Biochemist: The target is a LytTR family transcriptional regulator from Lacihabitans, possibly just one domain of it, and the binder is a nanobody.

Target: MALKNLHIIRNIELDPEDILMFESDVNYSLIWLQNGRKLTVAKTLKQISEIVKDAPFVRVNRQVMLNAFHVKCLGDNTNKQTVELNNGVKITFSRRRAADAQNYIQKYLIN

Starting nanobody: QVQLVESGGGLVQAGGSLRLSCAASGRTSSVRDYGWFRQAPGKEREFVAAITWKTGIEYYADSVKGRFTISRDNAKNTVYLQMNSLKPEDTAVYYCAATSAPDITIPDASDYAYWGQGTQVTVSS

The two are predicted to dock like this:
Amino acid sequence: MALKNLHIIRNIELDPEDILMFESDVNYSLIWLQNGRKLTVAKTLKQISEIVKDAPFVRVNRQVMLNAFHVKCLGDNTNKQTVELNNGVKITFSRRRAADAQNYIQKYLIN
Amino acid sequence: QVQLVESGGGLVQAGGSLRLSCAASGRTSSVRDYGWFRQAPGKEREFVAAITWKTGIEYYADSVKGRFTISRDNAKNTVYLQMNSLKPEDTAVYYCAATSAPDITIPDASDYAYWGQGTQVTVSS
């Protein structure tokens, strides 16, 4: 495995393209990498969003901020509350965030 | 402290479908991830799919994407694996697994602490 544990402080860099999403846990955030590895980091999603602001991360619910570059498709025509990533990961939008997040993601779908 | 019991295995013709169930009991409130693994005769255990307890995030092995769907029923503490378009190479014993650890490698069986007894799935041509 070429990736290293994330040390949020200056000694460790992750390529944003390798990151699928960030998931908030009570006292930590988890970094989901393309290879299925999860890393812990002692930062909030808000703090992380400032670090990764040049990459197209978007908040989709209270616990998940995903990388729009990795989106394969949005949910079907009967329920638009889900998103599928290229690696097969599926995530549900919060009802409140769905419209804004889908609009953001739509800009990065192939077109 | 977590007990997992699989059911729903059986014999099915290629192209058919089966749904596996994994009932969890015990101290399930600490479980973060549930997964399905499978093992064919003479082969190593292979990751199939996983789902996060709280957020419902699904993760799939490449070999099953588009054919298998993992889901959960929170009220029943049960995880399901819907297997469609089954192929003879899907023949295996399927195991339910669970972990309470936060920083795992999802496809890595060694990161899962709790295992069911397995259920046999046989796909005939």

How does it sit?

Structural biologist: Every structure and effect on binding here is a computed estimate, with nothing measured. Numbering runs sequentially along each chain, without an antibody scheme. The nanobody lies mostly against the target's strands. In CDR1, R32 and D33 form salt bridges with target D25 and K38. In CDR2, I57 rests on target M21, E23, W32 and I91, and E58 pairs backbones with target K90. CDR3 follows the target from G36 to T40.

Biochemist: The first candidate is S30G/T52V. What do those residues touch?

Structural biologist: Binder S30 has no steady contact, while T52 rests against target W32. The pair is expected to reduce affinity sharply, and no reliable pose emerges. Glycine may loosen CDR1, or valine may miss threonine's hydroxyl, but the effects can't be separated.

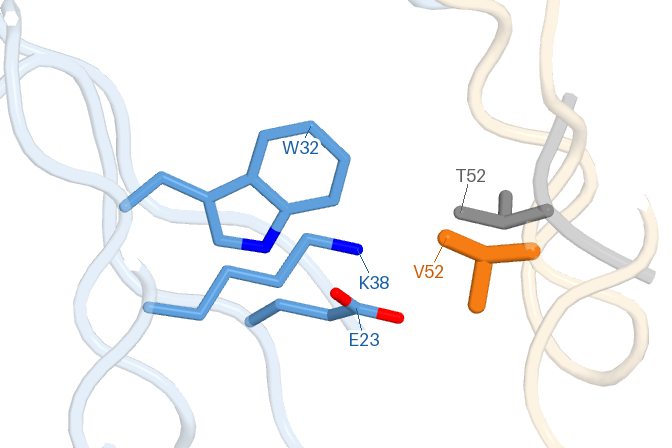
T52V beside target E23, W32 and K38, with the old side chain gray, the new one orange and target residues blue. The close-ups each come from a single predicted structure, whose polar contacts are dashed; the discussion ignores those that don't recur across predictions.

Biochemist: What about I104Q/I106S in CDR3?

Structural biologist: Binder I104 pairs backbones with target K38. I106 does so with G36 and also lies against W32 and K38. This candidate scores far below the starting design and can't be placed with confidence. A small polar serine probably covers the target's tryptophan poorly, though glutamine may contribute to the loss.

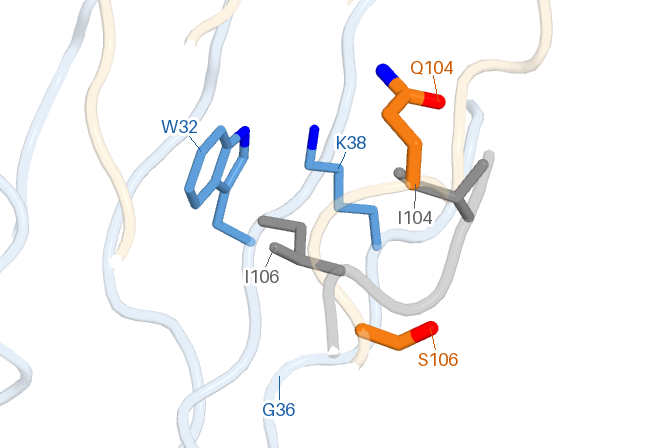
I104Q/I106S with target W32, G36 and K38.

Biochemist: And D33R/G56D?

Structural biologist: Binder D33 holds the salt bridge to target K38, and G56 grazes target K90. The candidate comes out far behind in the prediction, with its position uncertain. Arginine would put a positive charge beside the lysine, presumably turning attraction into repulsion. Aspartate could also strain the CDR2 turn.

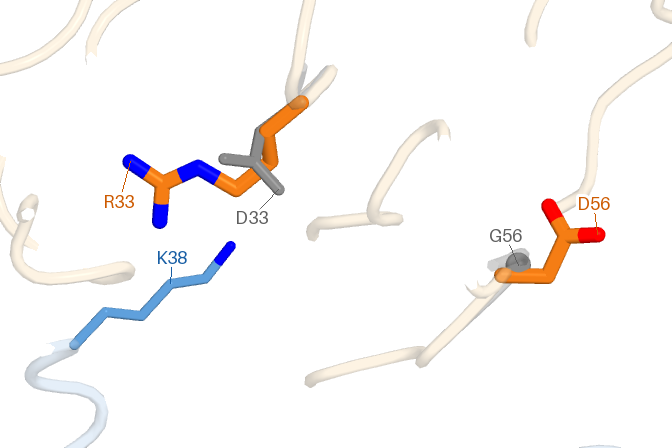
D33R/G56D laid onto the earlier design's pose, near target K38.

Biochemist: How does R32K/D103E fare?

Structural biologist: Binder R32 pairs with target D25, and D103 leans on target T40. Predicted affinity drops steeply, leaving no trustworthy pose. Both charges are preserved, so geometry may matter: lysine lacks arginine's broad hydrogen-bonding tip, and glutamate reaches farther than aspartate. Either could be responsible.

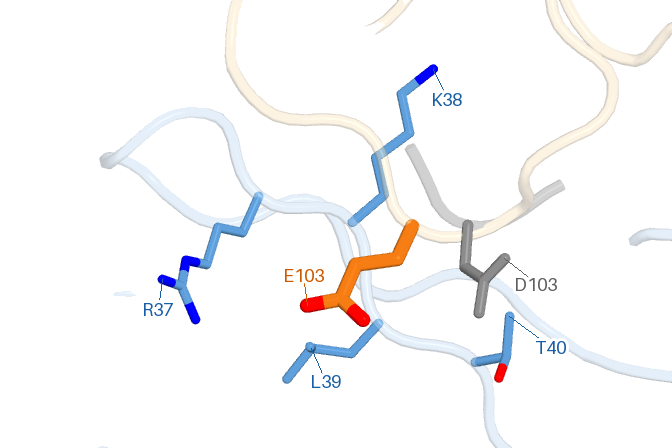
D103E alongside target R37, K38, L39 and T40.

Biochemist: What happens with K54R/T55S in CDR2?

Structural biologist: Binder K54 brushes target Q63, while T55 hydrogen-bonds to E23 and sits against both E23 and Q63. The pair is expected to enhance affinity and becomes the current lead. S55 keeps threonine's contacts, so the methyl seems dispensable. R54 lightly reaches target D25, V26 and Q63, and binder D103 gains hydrogen bonds to the backbone and side chain of T40. The whole nanobody may settle better, though neither mutation can take the credit alone.

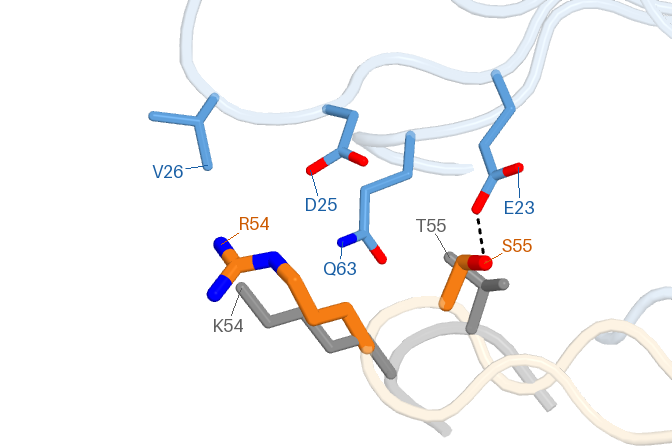
K54R/T55S among target E23, D25, V26 and Q63.

Biochemist: On that background, what does P102A/D103E do?

Structural biologist: Binder P102 rests on target Y28 and T40, and D103 has those hydrogen bonds to T40. This candidate scores above the current lead and replaces it, so K54R/T55S/P102A/D103E all carry forward. A102 only skims target Y28, L30, K38 and T40. E103 keeps the hydrogen bonds and adds contact with L39. Elsewhere, binder Y59 gains contact with target G88, while Y60 leaves K90.

Removing proline may let the longer glutamate settle in. Since D103E is acceptable here, suspicion for the earlier loss shifts toward R32K, although the background differs.

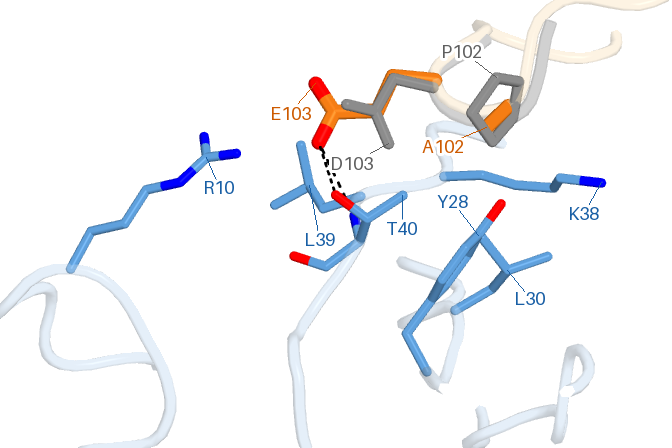
P102A/D103E with target R10, Y28, L30, K38, L39 and T40.

Biochemist: Where does T52V/S100T land?

Structural biologist: Binder T52 lies against target W32, and S100 makes no lasting contact. It lands far below the current lead in the prediction. V52 still meets W32 and T100 stays unengaged, but binder R54 loses a hydrogen bond to the target's S24 backbone, and E58 no longer rests against K90. That suggests a subtle shift of CDR2.

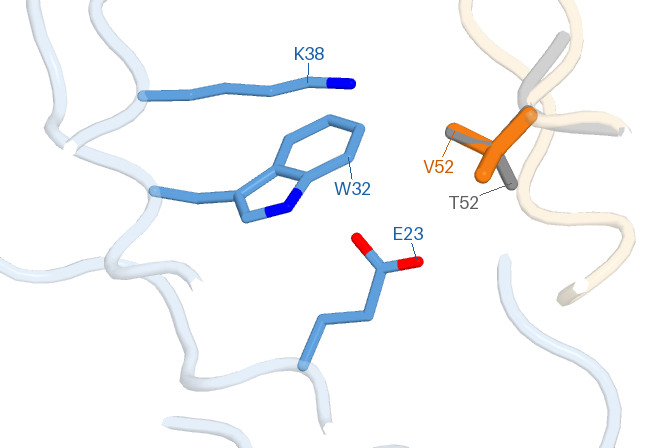
T52V and target E23, W32 and K38.

Biochemist: And T52V/S110A?

Structural biologist: T52 again starts on target W32, and binder S110 has no steady partner. A large reduction in affinity is expected. V52 leaves W32 and just grazes E23, while A110 remains unengaged. The same R54 and E58 contacts disappear, and binder R32 loses a hydrogen bond to target Y28 while gaining a salt bridge to E23.

T52V has now fared badly with three different partners. Valine has nearly threonine's shape, so I infer that the hydroxyl matters, perhaps by organizing the loop.

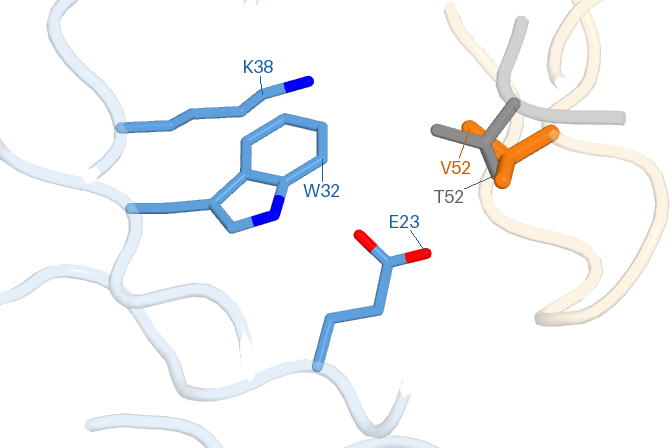
T52V near target E23, W32 and K38.

Biochemist: What does the prediction make of R32K/E58K?

Structural biologist: Binder R32 engages target D25 and Y28, while E58 pairs backbones with K90 and lies against it. The candidate falls far behind, with no dependable pose. Lysine at 58 would face another lysine, and lysine at 32 may be unable to hold D25 and Y28 together. Both are plausible costs.

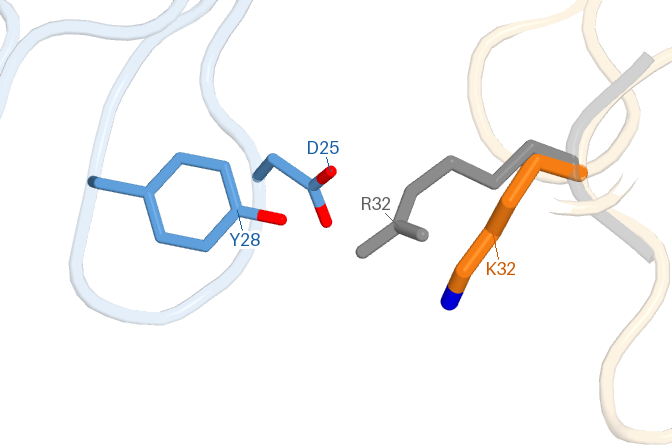
R32K laid onto the earlier design's pose, beside target D25 and Y28.

Biochemist: How about E58T/E103P?

Structural biologist: Binder E58 runs along target K90, and E103 touches L39 and hydrogen-bonds to T40. These mutations are expected to reduce affinity greatly, and the placement becomes unreliable. Proline has neither a carboxylate nor a backbone NH, so it probably can't maintain the bonding to T40. Threonine also removes a negative charge near K90.

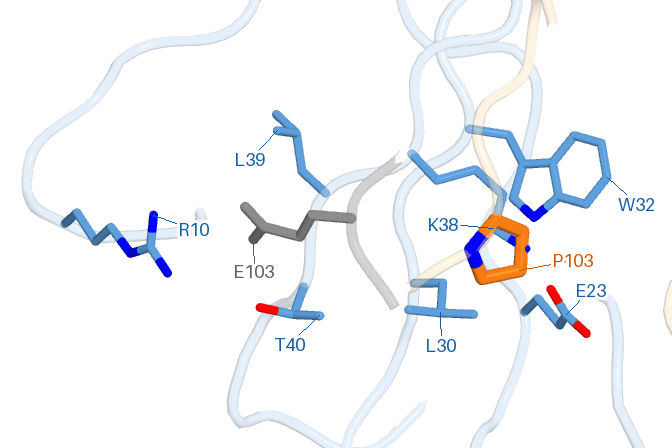
E103P laid onto the earlier design's pose, with target residues including K38, L39 and T40.

Biochemist: What comes of G56Q/I104V?

Structural biologist: Binder G56 skims target K90, and I104 pairs backbones with K38. The candidate scores about level with the current lead, which stays in place. Q56 still only brushes K90, and V104 keeps the backbone bond. Valine, like isoleucine, is beta-branched and suits an extended backbone, which may be what this position needs. Glycine at 56 is apparently replaceable.

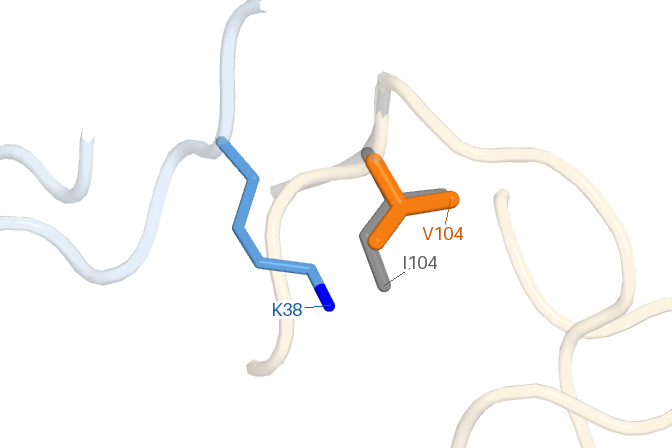
I104V next to target K38.

Biochemist: And A102G/I106T?

Structural biologist: Binder A102 has glancing contacts around target Y28 and T40. I106 covers W32 and K38 and pairs backbones with G36. This one comes out far behind in the prediction, without a convincing pose. Threonine is branched but smaller and more polar than isoleucine, so, together with the serine result, it suggests a need for hydrophobic bulk. Glycine may also slacken CDR3.

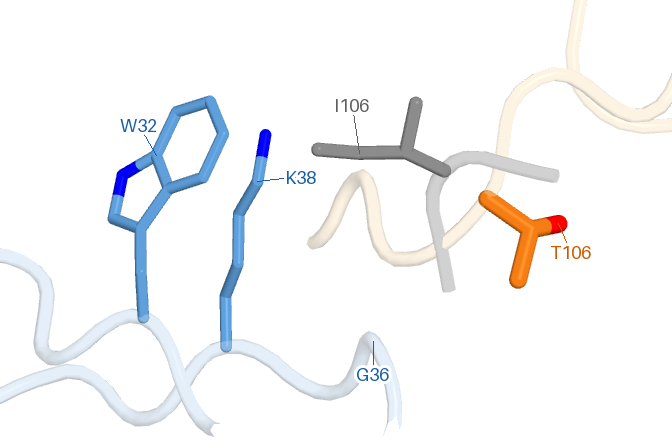
I106T with target W32, G36 and K38.

Biochemist: What is expected of R54F/A102I?

Structural biologist: Binder R54 hydrogen-bonds to the target's S24 backbone and rests on V26, while A102 lightly touches Y28, L30, K38 and T40. Expected affinity is much lower, and the pose is unresolved. Phenylalanine's ring can't supply arginine's hydrogen bond, and isoleucine may crowd a spot that accepts alanine or proline.

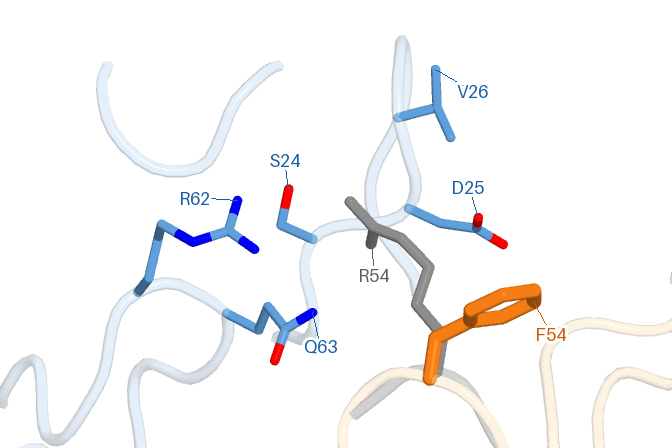
R54F laid onto the earlier design's pose, near target S24, D25, V26, R62 and Q63.

Biochemist: How does T52I/T105A compare?

Structural biologist: Binder T52 sits on target W32, and T105 on R37. The pair scores far below the current lead, with no credible placement. Isoleucine, like valine, lacks the hydroxyl at 52, which fits the earlier inference. Alanine may also give up contact with R37 and weaken the extended shape of CDR3.

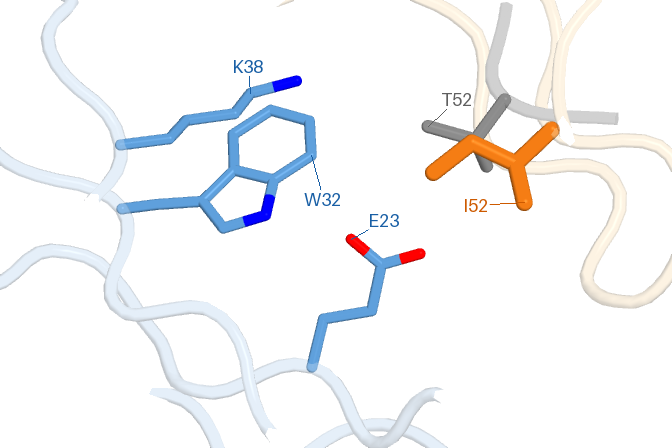
T52I beside target E23, W32 and K38.

Biochemist: What about I57H/Y59D?

Structural biologist: In the current lead, binder I57 nestles among target M21, E23, W32, V64 and I91, and Y59 lies across G36, N87, G88 and V89. The prediction puts this candidate far behind and finds no firm pose. Histidine brings polarity into a largely hydrophobic patch, and aspartate replaces a broad ring with a small charge. Either could undermine the packing.

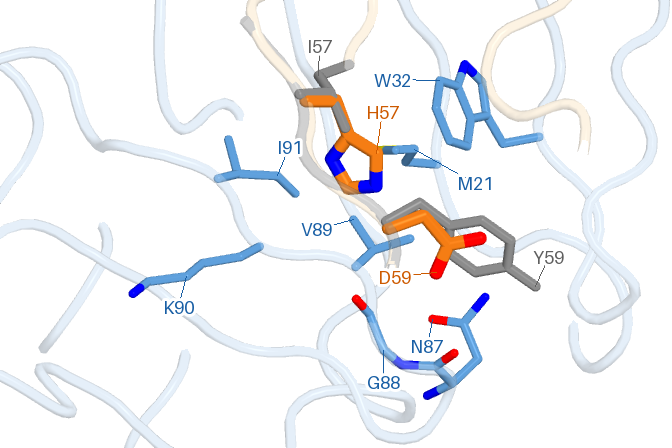
I57H/Y59D laid onto the earlier design's pose, with target M21, W32, N87, G88, V89, K90 and I91.

Biochemist: And Y59F/I104Y?

Structural biologist: Binder Y59 covers target G36 and N87 to V89, and I104 pairs backbones with K38. The mutations are expected to reduce affinity substantially. F59 loses G88 but keeps the rest. Y104 retains the backbone bond and adds packing and a hydrogen bond to K38, and binder K65 gains a bond to the N87 backbone. However, binder R32 loses its bond to target Y28, and Y60 its backbone pairing with G88. These exchanges don't clearly explain so large a drop.

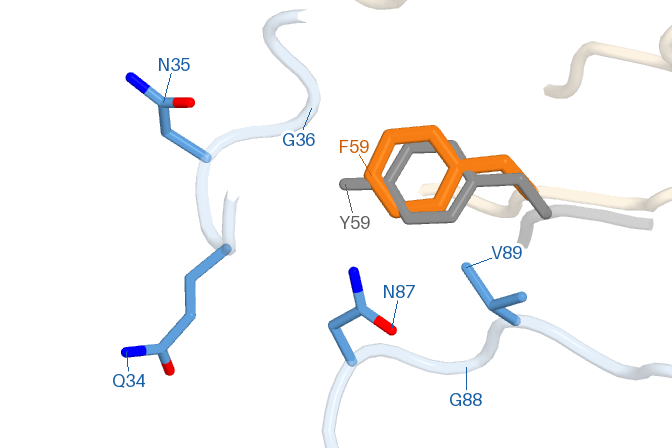
Y59F with target Q34, N35, G36, N87, G88 and V89.

Biochemist: What happens with E58W/I104G?

Structural biologist: Binder E58 and I104 pair backbones with target K90 and K38, respectively. The candidate scores far below the current lead and has no reliable pose. Backbone bonds can still depend on side chains: glycine may make CDR3 too flexible, while tryptophan adds bulk and removes the negative charge beside K90.

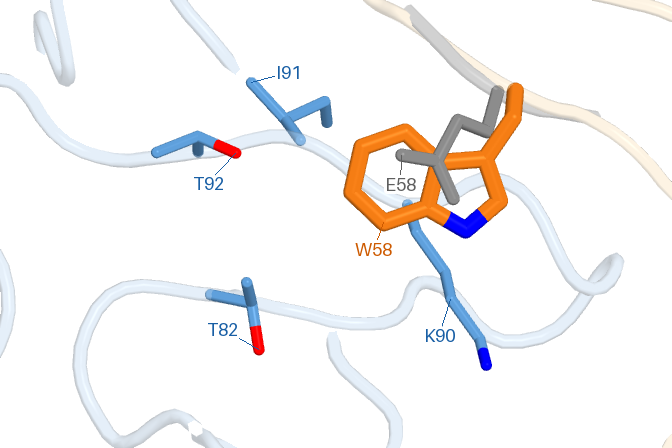
E58W near target T82, K90, I91 and T92.

Biochemist: Which design is best overall?

Structural biologist: The one carrying K54R/T55S/P102A/D103E. It comes out far ahead of the starting design in the prediction, with a confidently modelled interface.

Final nanobody: QVQLVESGGGLVQAGGSLRLSCAASGRTSSVRDYGWFRQAPGKEREFVAAITWRSGIEYYADSVKGRFTISRDNAKNTVYLQMNSLKPEDTAVYYCAATSAAEITIPDASDYAYWGQGTQVTVSS

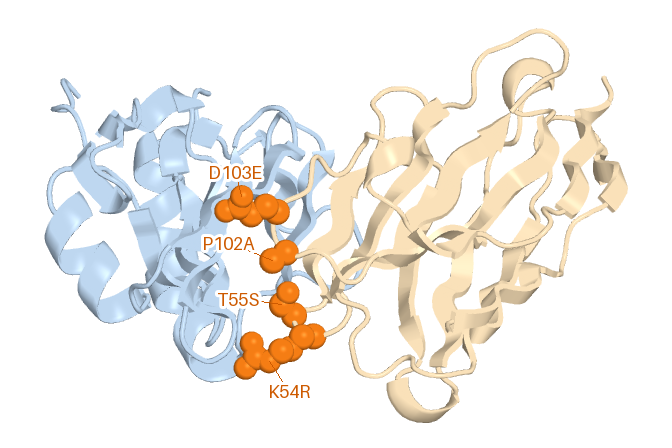
The final complex, with the target pale blue, the binder pale orange and side chains that differ from the start as orange spheres.

Biochemist: So what does this target want from a binder?

Structural biologist: The predictions favor backbone pairing on both sides of the site: binder 58 and 60 with target K90 and G88, and binder 104 and 106 with K38 and G36. They favor hydrophobic I57 and I106 around target W32, threonine at 52, tyrosine at 59, and isoleucine or valine at 104.

Around that core, they favor binder R32 facing D25 and Y28, D33 facing K38, and E58 beside K90. The gains come with arginine at 54 reaching the S24 backbone, serine at 55 bonding to E23, and alanine at 102 next to a glutamate that bonds to T40.

They disfavor losing the hydroxyl at 52, polar replacements at 57 or 106, positive charges facing the target's lysines, lysine at 32, proline at 103, and glycine at 102 or 104. Every candidate changes two residues, so each preference is an inference, best supported where it recurs, as at 52.